User: Which surface of this bacterial DinB-like domain-containing protein does the minibinder cover?

Target: MAARPSDKEFAAYYARYVSLVPESDVLSALESQIGVIERIARSVSRERETYRYAAGKWSIREVFGHLIDGERVFGHRAFCISRGEAAPLPKFDENAYVAESRYNDCALADLLAEFAGIRHSNLTFLRRLTEEDWQRFGTASDNPVSVRALAFIMAGHVRHHLNVLHASYGVSPAA

Starting binder: RKVLSENSMTEKEMKAVNLAIRRGFSEGLLAYFNVLFDDGPKSEFDEEHFLRIAEAIREEEGEKDAEAFLSLIREVQ

Predicted starting complex, target first:
């Protein structure tokens, strides 16, 4: 089980995500999110899937697509760093990625299935990590980050965007 | 096309967050400042958006926290 990262294990920007994960068992939190996302996605009518709360903001489809992008990027960072990768890992330009994505052409159900598939793959990998692996550091976006910090960031990043969907798009989580 | 930093935040946004921290806002309540300042294309603060976020806070955190959020955001304006 990965211990909670200290504040030296991630760039200060990521504190906003790590703070959303009060659990000690981050893998259980990551697994539970598959069902949460499924339930929330099912609550969005087909007509609302392309809704934007303001001009220039992402649609609901694009928010879910961004969760997919994050799962790939943060999962890949965790994978590389756990394997001892010494080279700096690429930055993540989330706006540019969504702009090139065509997520608005994808039904939300298909995006949900894609997220779930990547999350399951990441969980299978993360469950194999040793205590030593969890504590390894690498460089991403010009900042040091540990493998366990990335797991907490993955969980918190999803929670942040569920808060965005609720507060800005009116997509209520089941109370 | 401008590449946005993962840790980018405007001076006004940082002032609001720092003020909330000084006032002892919980981590749960502070998370809603990140909703307000969500990445993606930046837009001006608008009151309809503030009110929607405050309603979500009211549902999740309670009336006192929702009013504390609104009061602080209006003060920073």

Expert: It lies along the target's helix from His160 to Ser168, reaching the loop bearing Tyr53 and Lys57 and the helix bearing Tyr13 and Arg16. The structures are computed, and every outcome comes from predicted interface scores, with no affinity measured.

User: What does Glu27→Lys/Pro41→Tyr/Arg52→His do to the binder? Pro41 makes a backbone hydrogen bond to target Lys57, while Glu27 grazes target Ser19 and Arg52 grazes target Tyr53, Ala167 and Ser168.

Expert: This variant scores far below the starting design and has no reliable pose. Losing proline's rigidity might unsettle the binder's loop, but any of the changes could be responsible.

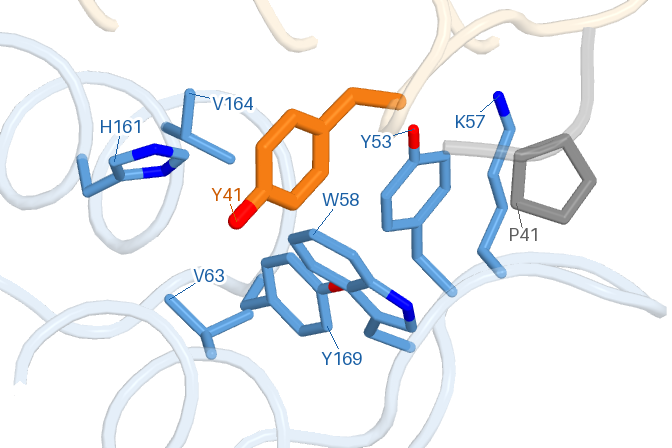
Pro41→Tyr overlaid on the earlier pose near target Tyr53, Lys57 and Trp58, with the old side chain gray, the new orange and target residues blue. Each close-up shows one of several predicted models, with close polar atoms joined by dashes; the description keeps to bonds found in a majority of the models.

User: And Glu13→Gln/Asn34→Asp/Ala56→Glu? Glu13 has no lasting contact, Asn34 rests against target Arg16, and Ala56 against target His166 and Ala167.

Expert: Predicted binding is sharply reduced, and the binder's placement becomes uncertain. Aspartate beside arginine sounds attractive, but charges are costly to bury, which may count against binder Asp34 or Glu56.

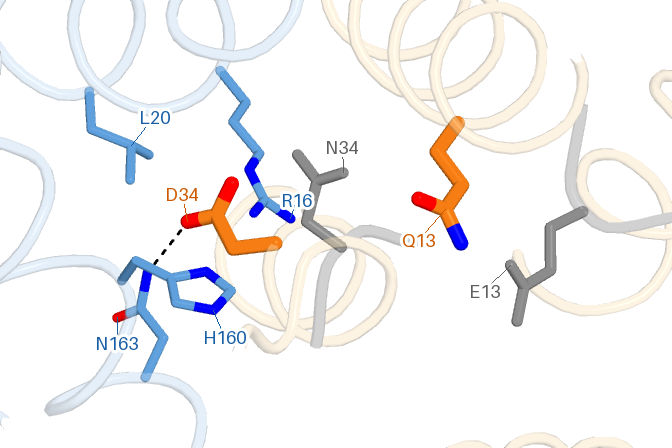
Asn34→Asp and Glu13→Gln, with target Arg16, Leu20 and His160.

User: What about Arg52→Glu alone, given that Arg52 only brushes target Tyr53, Ala167 and Ser168?

Expert: It is predicted to impair binding severely, leaving no dependable pose. Such light contacts don't explain that. Perhaps the arginine's positive charge steadies the binder's acidic third helix.

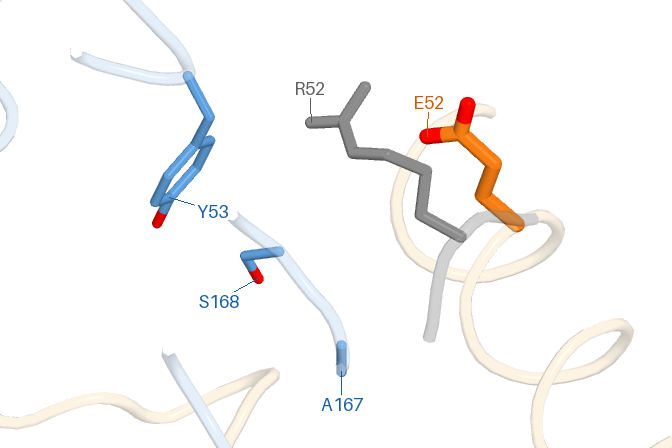
Arg52→Glu beside target Tyr53, Ala167 and Ser168.

User: How does Pro41→Met/Ala56→Val/Glu60→Ile fare? Pro41 bonds to target Lys57, Ala56 touches target His166 and Ala167, and Glu60 also leans on His166.

Expert: It ranks far worse than the starting design, with no settled position on the target. The changes add hydrophobic bulk while removing a rigid residue and a charge, and their effects cannot be separated.

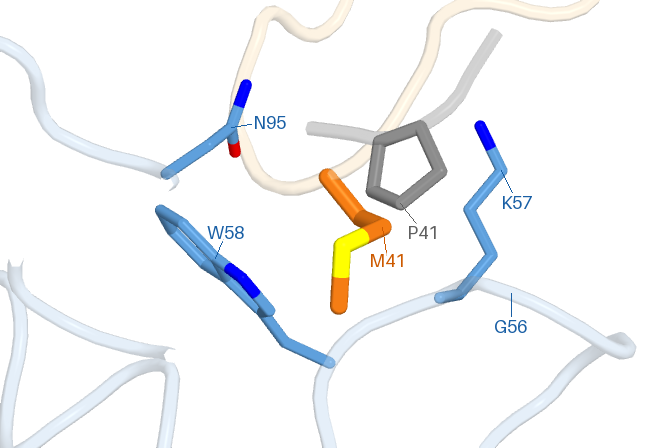
Pro41→Met near target Gly56, Lys57 and Trp58.

User: What happens with Asn34→Phe, where the asparagine lies against target Arg16?

Expert: Predicted binding is improved, making this the best design so far. Phe34, in the binder's second helix, still meets Arg16, and its flat ring probably suits arginine's flat, charged group.

Nearby, binder Asp38 gains a salt bridge to Arg16 and a hydrogen bond to target Tyr17, though it leaves target Val164 and approaches the like charge of target Glu94. Binder Asp39 moves away from that glutamate.

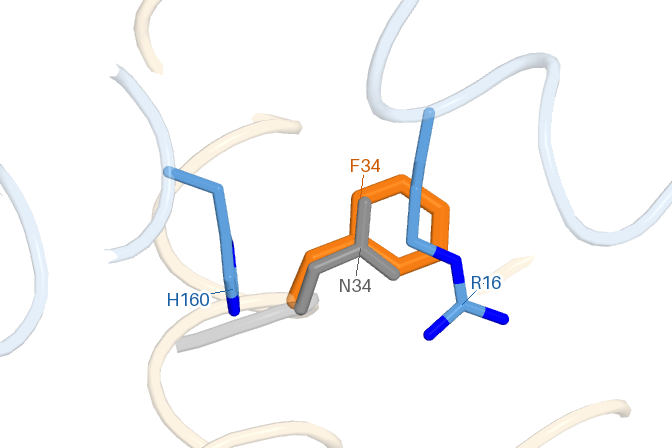
Asn34→Phe with target Arg16 and His160.

User: With Phe34 kept, what does Gly40→Asn/Glu59→Asp do? Gly40 hardly reaches target Trp58 and Asn95, and Glu59 now just skims target His166.

Expert: The pair is predicted to boost binding and becomes the best design so far. In the binder's loop, Asn40 nestles against Trp58, forms a backbone-to-backbone hydrogen bond with it, and hydrogen-bonds to target Glu94. Asp59 makes no lasting contact.

Binder Asp38 trades its Tyr17 bond and a backbone bond with target His160 for another hydrogen bond to His160, and binder Asp39 leaves target Val164. Asn40 looks the likelier contributor, although it is not tested alone.

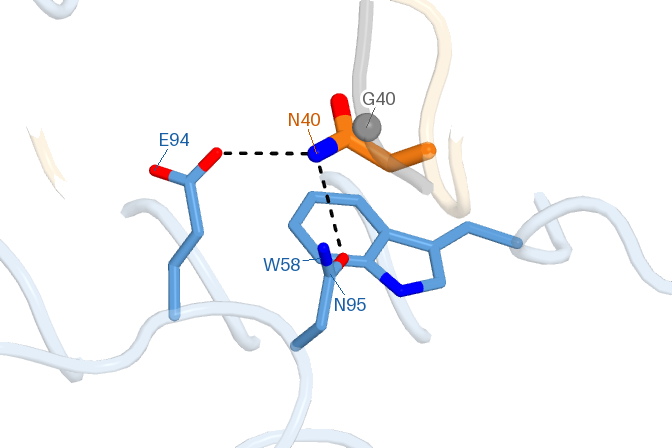
Gly40→Asn with target Trp58, Glu94 and Asn95.

User: Building on that, how about Tyr32→Leu/His49→Thr? Tyr32 covers target Ala167, while His49 sits against target Tyr53 and Ser168 and hydrogen-bonds to the serine.

Expert: The variant scores far below the best design so far, and no convincing pose emerges. The smaller replacements may leave gaps where the rings were, and threonine may not reach Ser168.

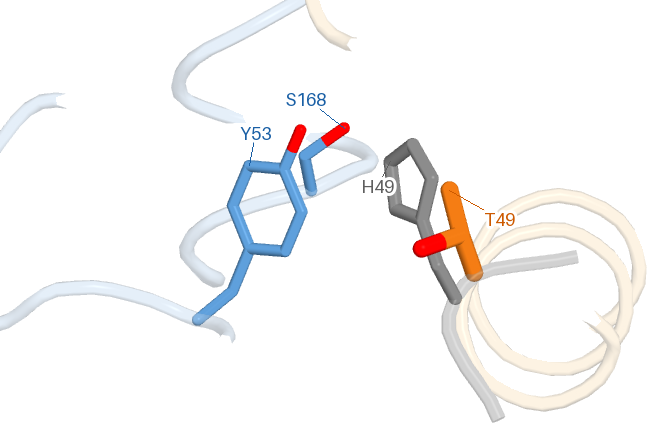
His49→Thr overlaid on the earlier pose beside target Tyr53 and Ser168.

User: And Ser5→Gly/Arg52→Ala/Glu60→Tyr? Ser5 grazes target Phe92, Arg52 skims target Tyr53, Ala167 and Ser168, and Glu60 rests on target His166.

Expert: Together they are predicted to diminish binding greatly, with the pose left unresolved. Losing Arg52 is a suspect, given the earlier result with glutamate, but the other changes could matter too.

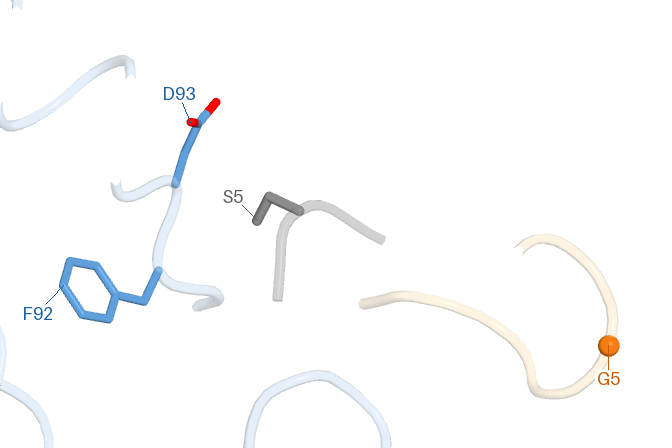
Ser5→Gly overlaid on the earlier pose near target Phe92 and Asp93.

User: What about Leu4→Phe/Asn40→Leu? Leu4 lies against target Lys91, and Asn40 bonds to target Trp58 and Glu94.

Expert: This ranks far worse and yields no trustworthy pose. Leucine's side chain cannot hydrogen-bond and may favor a different loop shape, though the bulkier binder Phe4 could share the blame.

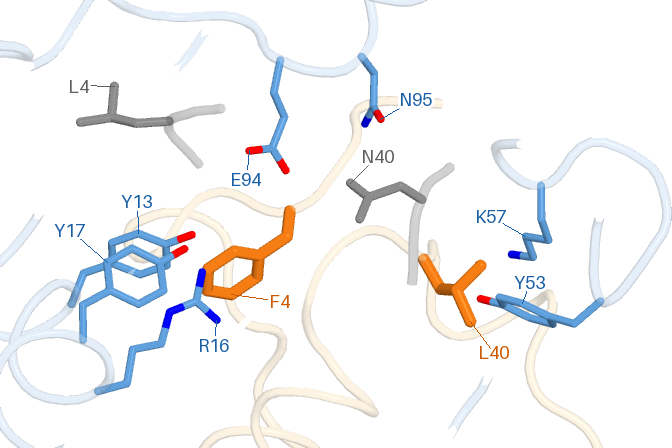
Asn40→Leu and Leu4→Phe overlaid on the earlier pose, with target Tyr13, Lys57, Glu94 and Asn95.

User: How does Val35→Ala/Pro41→Asn compare? Val35 fits against target Asn163 and Val164, and Pro41 both touches and bonds to target Lys57.

Expert: Predicted binding is greatly reduced, with no clear docking position. Alanine probably offers too little surface to the target's helix, while asparagine may loosen the binder's loop. Either could suffice.

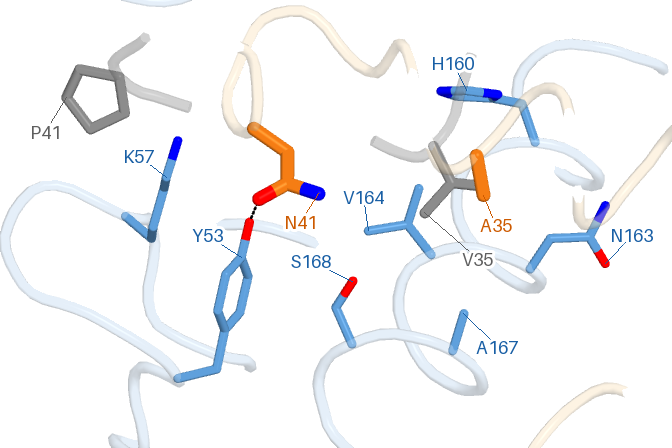
Val35→Ala and Pro41→Asn, with target Lys57, Asn163 and Val164.

User: What of Glu27→Lys/His49→Phe/Arg52→Glu? Glu27 brushes target Ser19, His49 bonds to target Ser168 beside Tyr53, and Arg52 lightly touches that same patch.

Expert: The combination is predicted to impair binding heavily, and its pose is unreliable. Phenylalanine cannot keep histidine's hydrogen bond, but Arg52→Glu is already damaging alone, so this says little about the other changes.

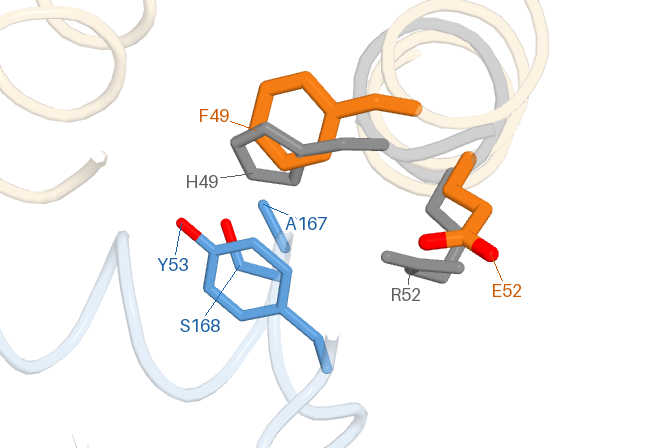
His49→Phe and Arg52→Glu overlaid on the earlier pose, with target Tyr53, Ala167 and Ser168.

User: And Thr10→Ser/Ala31→Arg/Ala56→Val? Thr10 has no regular contact, Ala31 grazes target Leu20 and Asn163, and Ala56 rests on target Ala167.

Expert: This scores above the best design so far and takes its place. Ser10 and Arg31 touch the target no more than their predecessors, Val56 stays on Ala167, and binder Glu60 gains a hydrogen bond to target His166.

Valine may fill the space by Ala167 more snugly, but no change is isolated. Its earlier poor showing may therefore reflect the accompanying changes at binder positions 41 and 60.

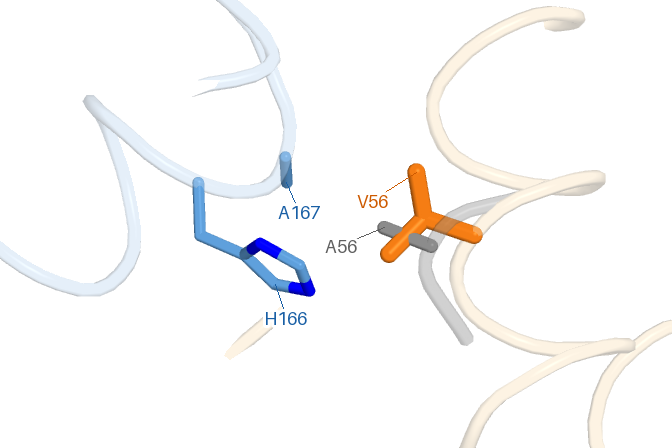
Ala56→Val beside target His166 and Ala167.

User: From that design, what does Phe34→Met/Asp38→Ser do? Phe34 lies on target Arg16, and Asp38 touches and hydrogen-bonds to target His160, close to target Glu94.

Expert: It ranks far worse. Met34 still meets Arg16, Ser38 keeps both interactions with His160 without the like charge near Glu94, and binder Val35 gains contact with target Ala167. Those contacts don't account for the drop. The aromatic ring or the aspartate may supply something its replacement lacks.

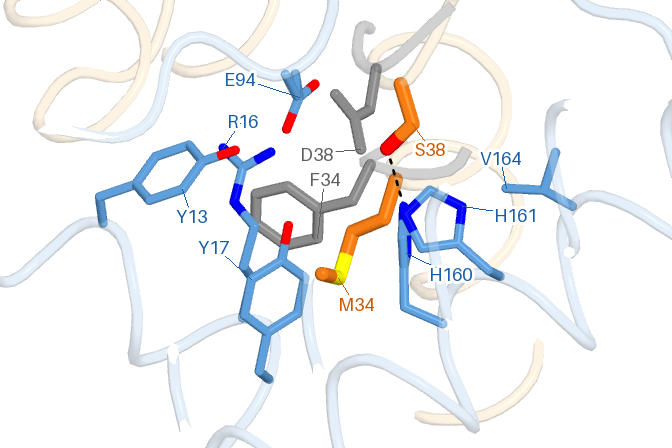
Asp38→Ser and Phe34→Met, with target Arg16, Glu94 and His160.

User: What about Phe50→Arg, in the binder's third helix, where the phenylalanine has no stable target contact?

Expert: Predicted binding is reduced. Arg50 makes no stable contact either, so the effect is presumably indirect, perhaps through poorer packing within the binder.

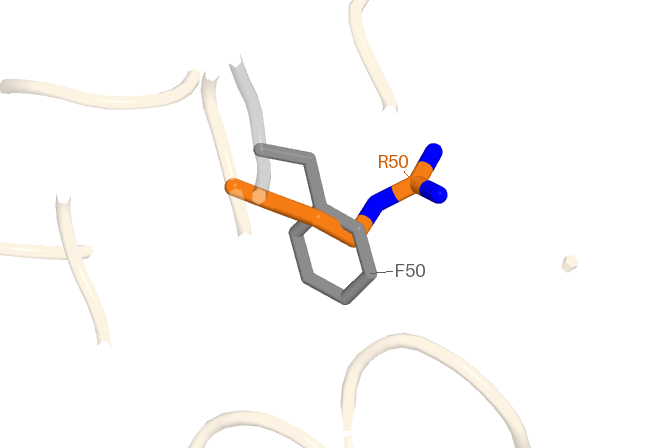
Phe50→Arg, with no target residue close enough to draw.

User: How about Glu6→Thr/Val35→Ala/His49→Tyr? Glu6 forms a salt bridge with target Arg77, hydrogen-bonds to target Tyr14 and Ser141, and touches target Phe92. Val35 meets target Asn163 and Val164, and His49 meets target Tyr53 and Ser168.

Expert: The variant scores far below the best design so far and cannot be placed with confidence. Threonine is short and uncharged, so it cannot replace the salt bridge, but disturbing three contact sites together obscures which matters most.

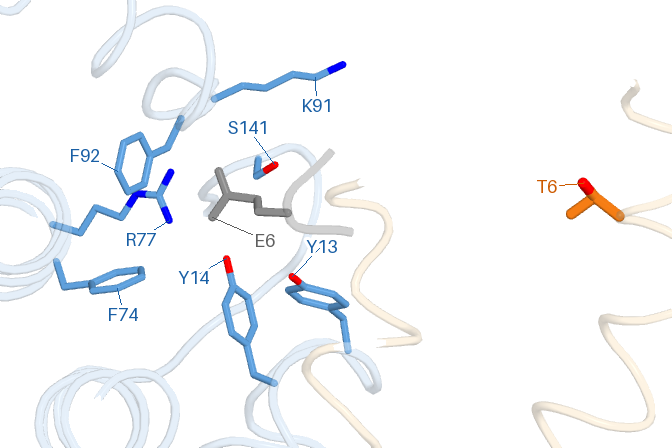
Glu6→Thr overlaid on the earlier pose, with target Tyr14, Arg77, Phe92 and Ser141.

User: And Asn7→Asp/Phe34→Asp? Asn7 hydrogen-bonds to the backbone of target Ser141, and Phe34 covers target Arg16.

Expert: These are predicted to diminish binding substantially. Both contacts go: Asp7 lies against target Tyr13, and Asp34 against target His160. Binder Met9 also reaches Tyr13, binder Asp38 shifts from His160 and Glu94 toward target Val164, and binder Asp39 loses a salt bridge to target Lys57.

Aspartate lacks both asparagine's hydrogen-bond donor and phenylalanine's ring, and either loss could drive the rearrangement.

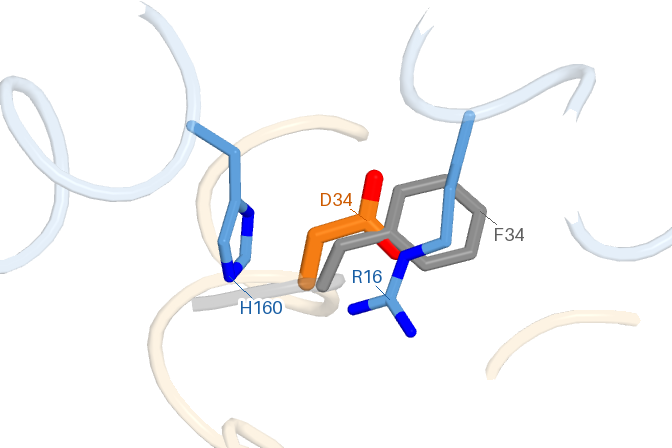
Phe34→Asp with target Arg16 and His160.

User: What does Lys64→Glu do? This lysine, in the binder's fourth helix, has no persistent target contact.

Expert: It ranks worse, although Glu64 has none either. Contacts offer no explanation, but the extra negative charge may be unwelcome in an already acidic stretch of the binder.

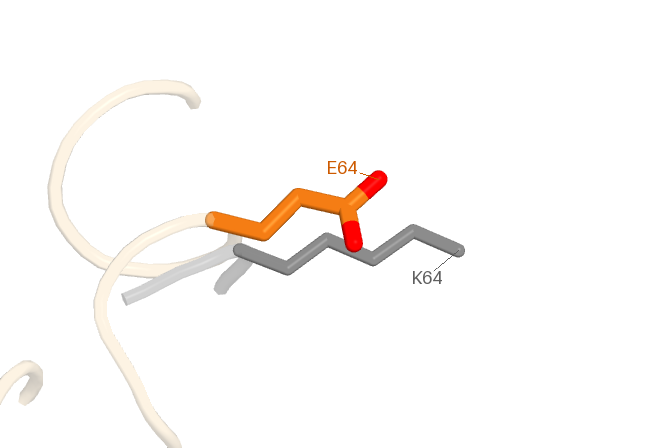
Lys64→Glu, with no target residue near enough to show.

User: What about Ser8→Ala/Arg31→Gly/Phe34→Gly? Ser8 skims target Tyr13, Arg31 skims target Leu20 and Asn163, and Phe34 rests on target Arg16.

Expert: Predicted binding is steeply reduced, and no credible pose remains. The glycines probably weaken the binder's second helix as well as removing the ring from Arg16.

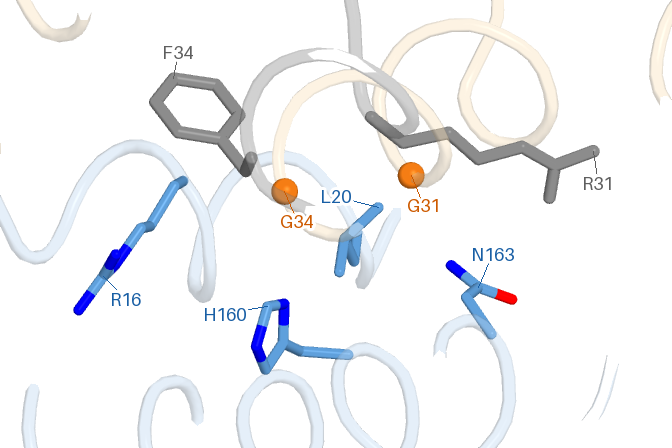
Arg31→Gly and Phe34→Gly, with target Arg16, Leu20 and Asn163.

User: Which design is best overall, and what does this target want?

Expert: The best carries Thr10→Ser/Ala31→Arg/Asn34→Phe/Gly40→Asn/Ala56→Val/Glu59→Asp. It ranks far better than the start and has a confidently predicted interface.

Its sequence: RKVLSENSMSEKEMKAVNLAIRRGFSEGLLRYFFVLFDDNPKSEFDEEHFLRIAEVIRDEEGEKDAEAFLSLIREVQ

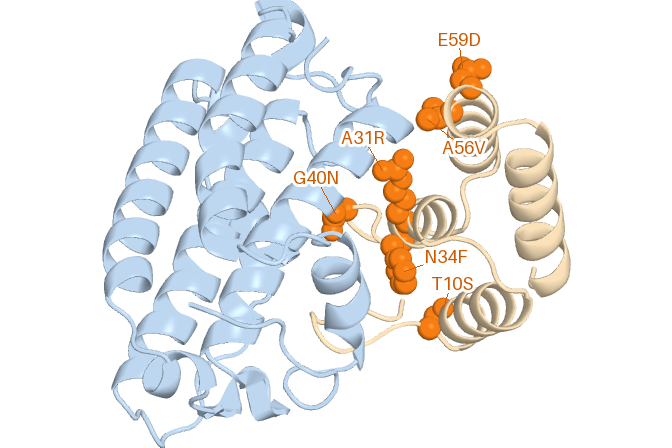
The final complex, with the target pale blue, the binder pale orange and side chains that differ from the start as orange spheres.

The predictions favor an aromatic ring at binder position 34 against target Arg16, the only gain traced to a single change. Along the target's helix, they favor binder Tyr32, Val35 and Val56 packing against Asn163, Val164 and Ala167, with binder Asp38, His49 and Glu60 hydrogen-bonding to His160, Ser168 and His166, respectively.

In the binder's loops, they favor Asn40 at target Trp58 and Glu94, Asp39, Pro41 and Ser43 at target Lys57, and acidic Glu6 with neutral Asn7 around target Arg77 and Ser141. These preferences rest on modelled contacts and combined changes, so they are less certain.

The predictions disfavor variants that shrink the packing residues, replace binder Pro41 or His49, or put aspartate at position 34. They also argue against Arg52→Glu, Phe50→Arg and Lys64→Glu, each of which lowers predicted binding alone despite little or no contact with the target.